Researcher: The target is a type II toxin-antitoxin system toxin of the RelE/ParE family, from Pseudomonadaceae.

Target sequence: MSKSIRLRPEVEAELEAAIDWYEACAPGLGSDFIRAVEASLASIERNPEYYQIVFDTARRALLRRFPYALIYSIEPDAIVIVACLHTRQNPDRWQQRVE

Starting nanobody, numbered sequentially: QVQLQESGGGLVQAGGSLRLSCAGSGRPLSDYIVAWFRQAPGKEREFVSSIMVRLNLEVYRDSVKGRFTIARDNAANAVYLQMNSLKPEDTAVYYCAAREFGKDYDYWGQGTQVTVSS

This is the structural model for those sequences.
């Protein structure tokens, strides 16, 4: 019984911004970023509790090849992605999204 | 260029369910963010739910969370909106729309009417 994956509203724009930025850097690099996100999502689905808690209930999964992380929480009916941000960004930017 | 066709609307009593379908042609929907919007008479069109189709990542407006479920079907090149526990305030024309990452919603279906009676 795998849980659905939902996004907090801010995350769609964060993913889009990163994808667009990398694709502008080089053709195909945005697709590589998408594949890294896919791999991290698959890892989270396989073992949602594997990654360490970094704030309250939120956990962090680093992307391969890219200096980005998915921040997520586990709810009874879903995995909720709270942020997709560059690893050097201030955690204050997403901590208030954790419920 | 992707073309979108909605179906599945109709008349239903409050508490009932409907499933809307958004069929894509011309391009795979996995290239897009696909969203459902709705517009009631005299009101602004409003966002209902979206899915980043390739990543299978879902977004919902708060008022439909827990009642509506968006889903993809890549083999059929379609996106669905399962609407449960329908309320009269859900009455609207529902539109399927698609956009590329970082762009506005440029591709729209013609809409399907959903009417929820008390």
């Amino acid at each position: 019984m795998s849980k659905s994956i939902r996004l907090r509203p801010e995350v769609e724009a964060e993913l889009e911004a990163a994808i667009d930025w990398y694709e502008a850097c080089a053709p195909g690099l945005g697709s590589d970023f998408i594949r890294a996100v896919e791999a991290s999502l698959a890892s989270i689905e396989r073992n949602p509790e594997y990654y360490q808690i970094v704030f309250d209930t939120a956990r962090r999964a680093l992307l391969r090849r890219f200096p980005y992380a998915l921040i997520y929480s586990i709810e009874p009916d879903a995995i909720v992605i709270v942020a997709c941000l560059h690893t050097r960004q201030n955690p204050d930017r997403w901590q208030q999204r954790v419920e | 260029q992707v073309q979108l066709q909605e179906s599945g609307g109709g008349l239903v009593q409050a508490g009932g369910s409907l499933r809307l379908s958004c069929a894509g042609s011309g391009r795979p929907l996995s290239d897009y963010i696909v969203a459902w919007f709705r517009q009631a008479p005299g009101k602004e069109r409003e966002f209902v739910s979206s899915i980043m189709v390739r990543l299978n990542l879902e977004v919902y407006r708060d008022s439909v969370k827990g009642r509506f479920t968006i889903a993809r079907d890549n083999a059929a090149n379609a996106v669905y909106l399962q609407m449960n526990s329908l309320k009269p305030e859900d009455t609207a024309v529902y539109y399927c729309a698609a956009r590329e990452f970082g762009k506005d919603y440029d591709y729209w279906g013609q809409g399907t009417q959903v009417t929820v009676s008390s």

Modeller: All structures and outcomes here are computed predictions, with no measurements behind them.

Researcher: The first step swaps the binder's Ser50 to Arg and Leu57 to Val, both in CDR2. What do the originals touch?

Modeller: Ser50 hydrogen-bonds to the target's Glu12, and Leu57 lies against its Ile5, Leu7 and Leu41. The pair is predicted to be harmful. Arg50 forms salt bridges with Glu12 and Glu16, while Val57 touches Leu7 and Glu12. However, the binder's Ile33 loses both glutamates and its Met52 loses Glu12, so the long arginine may be crowding its neighbours.

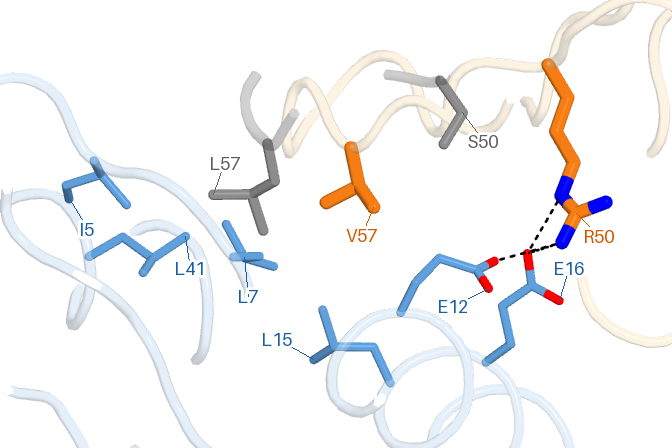
Ser50 to Arg and Leu57 to Val near target Leu7, Glu12 and Glu16, with old side chains gray, new ones orange and target residues blue. Here and below, any dashes link polar atoms that lie close in one sampled model; the text follows the consensus of the predictions, so the two can differ.

Researcher: What about Arg54 to Ile in CDR2?

Modeller: Arg54 touches the target's Ile34 and pairs with its Glu38, though it sits near the like-charged Arg35. The prediction is a harmful swap. Isoleucine keeps only Ile34, and the binder's Glu58 loses a backbone hydrogen bond to target Ile5. Giving up Glu38 probably outweighs any relief from repulsion.

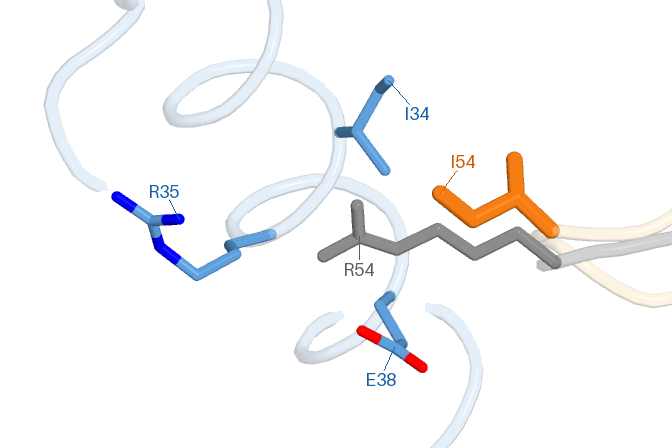
Arg54 to Ile beside target Ile34, Arg35 and Glu38.

Researcher: Suppose Arg54 to Ile comes with Arg99 to Gly in CDR3.

Modeller: Arg54 still has its Glu38 partner in the reference, and Arg99 bridges the target's Glu12 and Glu16. Together the swaps are predicted to be very harmful, leaving no reliable binding arrangement. This is worse than Ile54 alone, which suggests that Arg99's charge matters, although glycine could also loosen the loop.

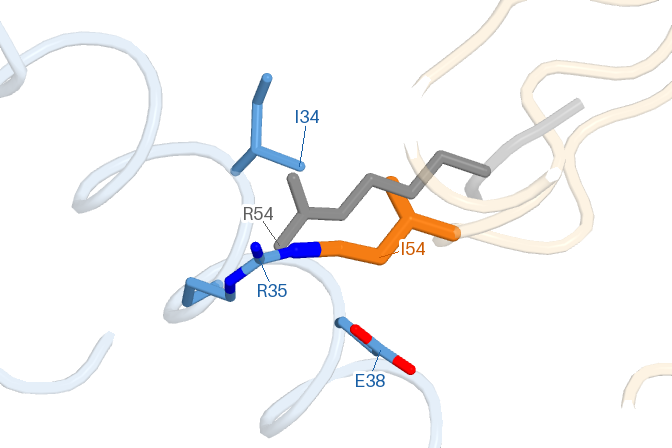
Arg54 to Ile, one of this step's swaps, with target Ile34, Arg35 and Glu38.

Researcher: And Arg54 to Ile with Phe101 to Tyr?

Modeller: Alongside Arg54's contacts with target Ile34 and Glu38, this alters a CDR3 ring resting on target Glu16 and Ile19. It is predicted to be strongly harmful. Ile54 keeps only Ile34, and Tyr101 only Glu16. Tyrosine seems to add a cost in this setting, perhaps by slipping off Ile19.

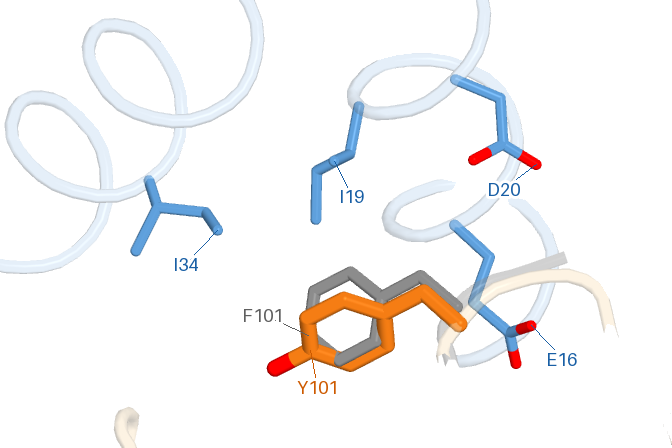
Phe101 to Tyr near target Glu16, Ile19, Asp20 and Ile34.

Researcher: How does Ile33 to Thr in CDR1 fare?

Modeller: Ile33 leans on the target's Glu12 and Glu16. Replacing it comes out as very harmful in the prediction. Threonine hardly reaches either, and hydrogen bonds from the binder's Ser50 to Glu12 and Gly102 to Glu16 disappear. Isoleucine's nonpolar bulk probably holds the glutamates in place for those partners.

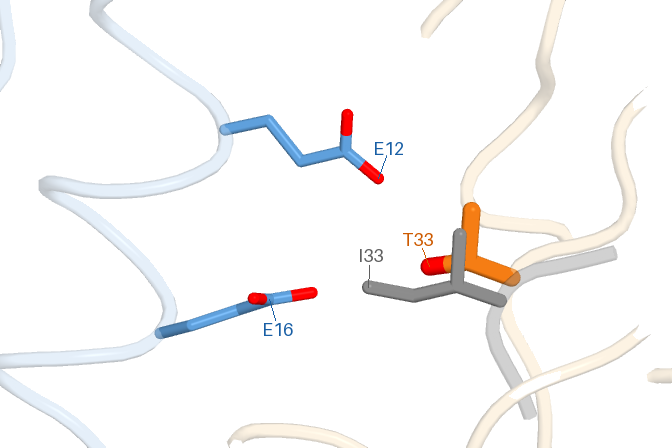
Ile33 to Thr facing target Glu12 and Glu16.

Researcher: Next is Glu58 to His in CDR2.

Modeller: Glu58 makes backbone-to-backbone hydrogen bonds with Ile5 and Leu7 on a target strand. Histidine is predicted to be highly harmful. Only the Leu7 bond survives. A side chain can evidently influence backbone pairing, though the contacts don't show how.

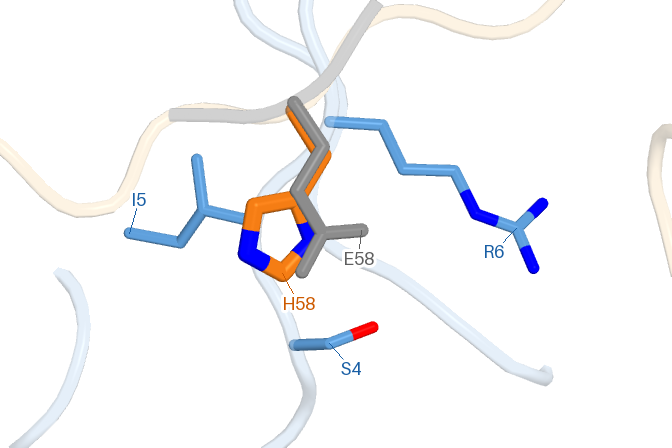
Glu58 to His alongside target Ser4, Ile5 and Arg6.

Researcher: What happens with Val59 to Ile and Arg99 to Gln?

Modeller: Val59, in CDR2, touches the target's Leu7, while Arg99 pairs with its Glu12 and Glu16. The predicted effect is severely harmful, and the binder finds no dependable placement. Neutral glutamine cannot form salt bridges, and isoleucine adds bulk by the strand. Either could be responsible.

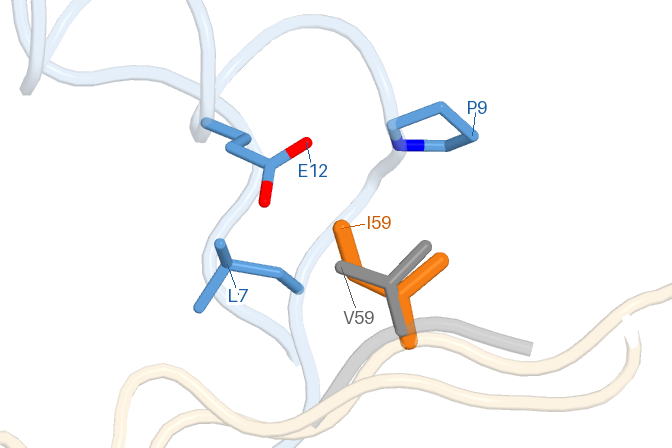
Val59 to Ile near target Leu7, Pro9 and Glu12.

Researcher: And Val59 to Phe by itself?

Modeller: That changes the same contact with target Leu7, and it is predicted to be very harmful. No trustworthy complex emerges, so there are no new contacts to interpret. The space probably fits valine but not an aromatic ring.

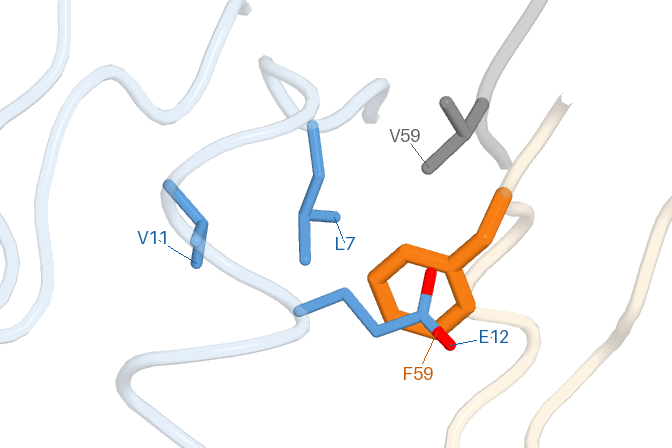
Val59 to Phe beside target Leu7, Val11 and Glu12.

Researcher: The next step combines Leu55 to Val with Glu58 to Ile.

Modeller: Leu55, in CDR2, nestles against Ile34, Val37, Glu38 and Leu41 on a target helix, and Glu58 pairs with the strand. The combination is predicted to be strongly harmful, with the docking left uncertain. Valine may be too short for that largely hydrophobic patch, but its effect cannot be separated from the change at 58.

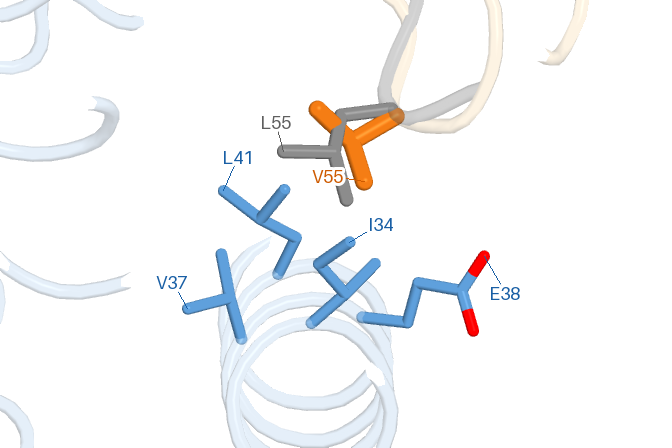
Leu55 to Val, laid onto the earlier design's pose, with target Ile34, Val37, Glu38 and Leu41.

Researcher: What does Leu57 to Ala do?

Modeller: Leu57 contacts the target's Ile5, Leu7 and Leu41. Alanine is predicted to be very helpful, and this design becomes the reference. Ala57 touches just Leu7, while the binder's Leu55 loses target Ile34 and its Gly102 loses the bond to Glu16. Those losses don't explain the gain. Possibly a small side chain lets CDR2 settle against the strand with less strain.

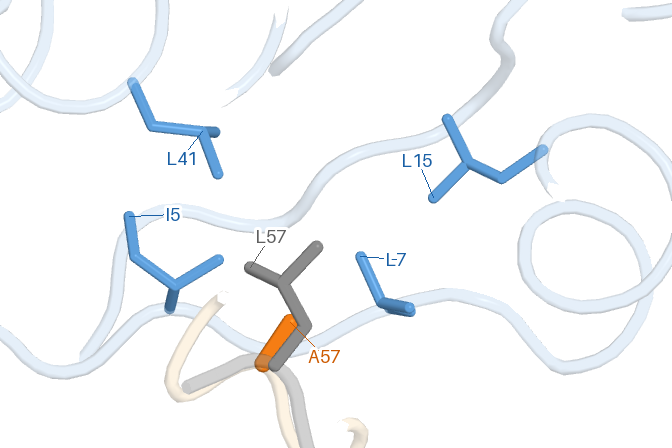
Leu57 to Ala among target Ile5, Leu7, Leu15 and Leu41.

Researcher: From there, what about Ala57 to Val and Glu58 to Gln?

Modeller: Ala57 touches target Leu7, and Glu58 bonds to the backbone of Ile5 and Leu7. Swapping both is predicted to be highly harmful. Val57 regains Ile5 and Leu41, but Gln58 loses the Ile5 bond, as histidine did. Added bulk or the missing negative charge could be disturbing the pairing.

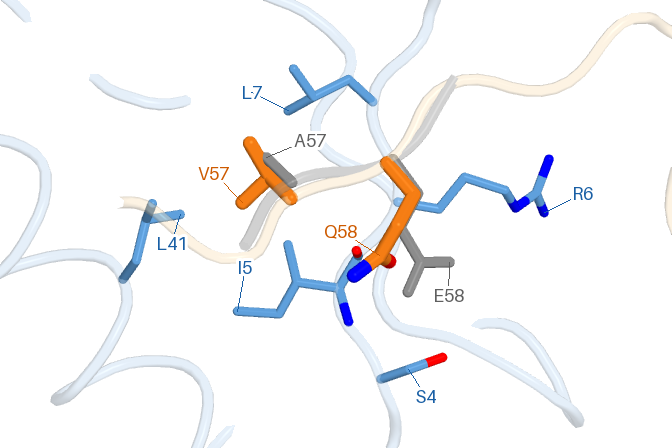
Ala57 to Val and Glu58 to Gln along target Ser4 through Leu7, with Leu41.

Researcher: How about Asn56 to Leu with Arg99 to Tyr?

Modeller: Asn56, in CDR2, only grazes target Ile5, whereas Arg99 bridges Glu12 and Glu16. This step is predicted to be very harmful, and no credible docking remains. Every replacement of Arg99 has ended this way, which points to its charge, but each came with another swap.

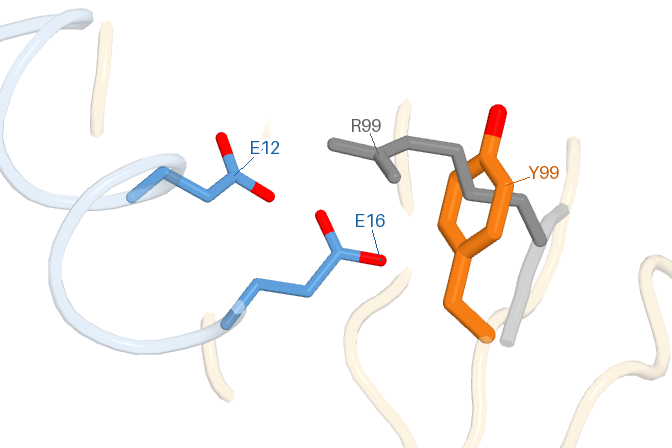
Arg99 to Tyr opposite target Glu12 and Glu16.

Researcher: Then come Arg54 to Tyr and Phe101 to Tyr.

Modeller: In the reference, Arg54 touches target Ile34 and pairs with Glu38, while Phe101 covers Glu16, Ile19 and Ile34. The two tyrosines are predicted to be helpful and join Ala57 in a new reference. Tyr54 spreads over Ile34, Arg35 and Glu38, and Tyr101 keeps all of phenylalanine's partners. The contacts of the binder's Leu55 with Ile34 and Gly102 with Glu16 return. A broad, uncharged ring may suit this mixed-charge helix, though neither swap can take sole credit. Tyr101's earlier showing suggests that its effect depends on its surroundings.

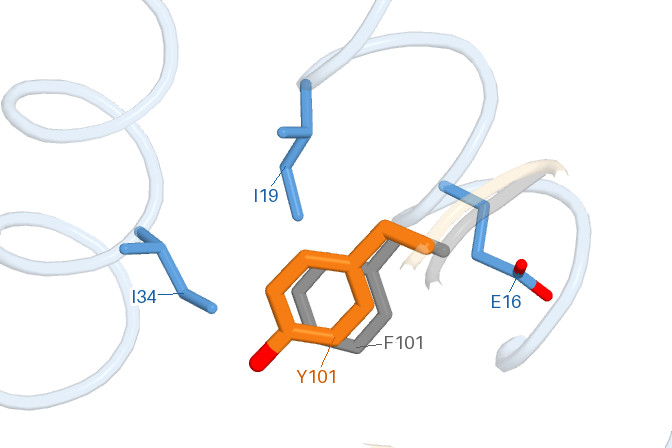
Phe101 to Tyr with target Glu16, Ile19 and Ile34.

Researcher: What is the outlook for Ile33 to Lys?

Modeller: Ile33 still rests on the target's Glu12 and Glu16. The prediction has lysine as strongly harmful. It forms salt bridges with both, but the binder's Arg99 loses Glu12, its Gly102 loses Glu16 and its Leu55 loses Ile34. The new charge probably competes for glutamates that already have partners.

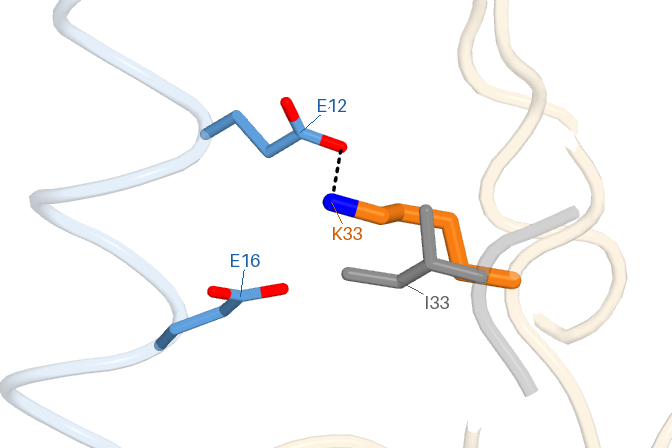
Ile33 to Lys next to target Glu12 and Glu16.

Researcher: And Tyr54 to Ser?

Modeller: Tyr54 lies across the target's Ile34, Arg35 and Glu38. Serine is predicted to be harmful. It scarcely reaches Ile34 or Glu38, and the neighbouring Leu55 loses Ile34 too. As with isoleucine here, the side chain seems too short to cover the helix.

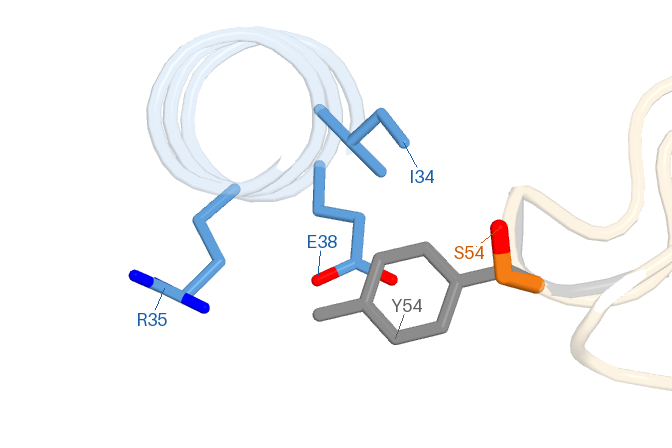
Tyr54 to Ser by target Ile34, Arg35 and Glu38.

Researcher: What about Ile33 to Tyr?

Modeller: This again replaces isoleucine's contact with target Glu12 and Glu16, and it is predicted to be very harmful. Tyr33 touches Glu12 and hydrogen-bonds to Glu16. The binder's Asp62 gains a salt bridge to target Arg8, and Tyr101 bonds to the backbone of Glu16 and Asp20. Yet the binder's Tyr54, Leu55 and Lys65 lose Glu38, Ile34 and Arg6 respectively. The larger ring probably shifts the whole binder.

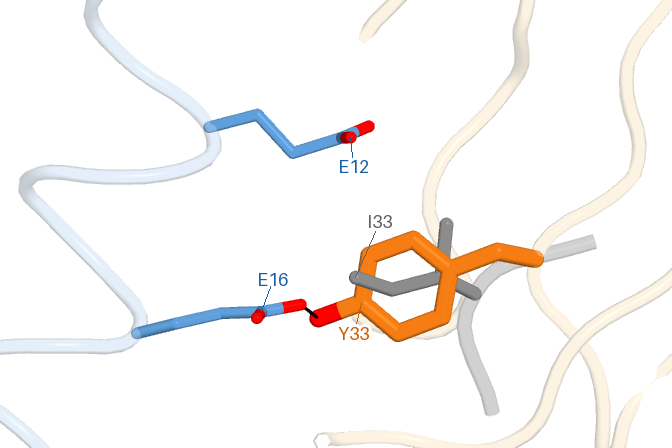
Ile33 to Tyr against target Glu12 and Glu16.

Researcher: Which design is best overall?

Modeller: The one carrying Arg54 to Tyr, Leu57 to Ala and Phe101 to Tyr. Its interface is confidently modelled and predicted to be far better than the starting one.

Final sequence: QVQLQESGGGLVQAGGSLRLSCAGSGRPLSDYIVAWFRQAPGKEREFVSSIMVYLNAEVYRDSVKGRFTIARDNAANAVYLQMNSLKPEDTAVYYCAAREYGKDYDYWGQGTQVTVSS

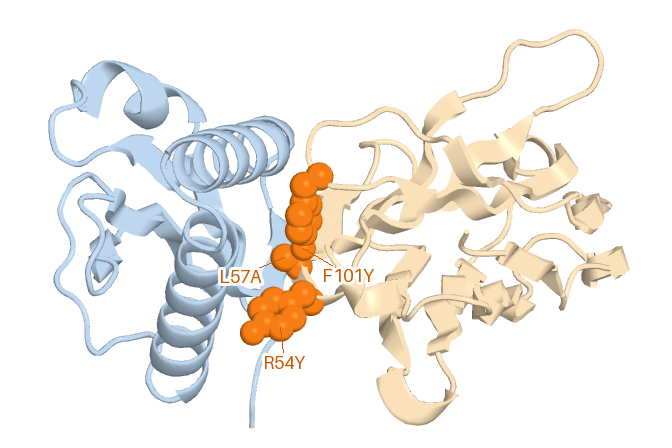
The whole final complex, with the target pale blue, the binder pale orange and side chains that differ from the start as orange spheres.

Researcher: So what does this target want from a binder?

Modeller: At its Glu12 and Glu16, the predictions favor the binder's Arg99 for charge, Ser50 and the Gly102 backbone for hydrogen bonds, and Ile33 and Met52 for nonpolar support. Along its Ile5 to Leu7 strand, they favor backbone pairing through Glu58, flanked by a small Ala57 and a compact Val59. Its helix from Ile34 to Leu41 suits hydrophobic Leu55 and a long or broad residue at 54. The best design has tyrosine there, together with Tyr101 over target Ile19 and Ile34.

The predictions argue against replacing Ile33 or Glu58, putting a ring at 59 or shortening 54. Removing Arg99 or adding arginine at 50 also looks unfavorable, though both appear only in combinations. Extra contacts, even salt bridges, tend not to pay when they displace those already holding the modelled interface together.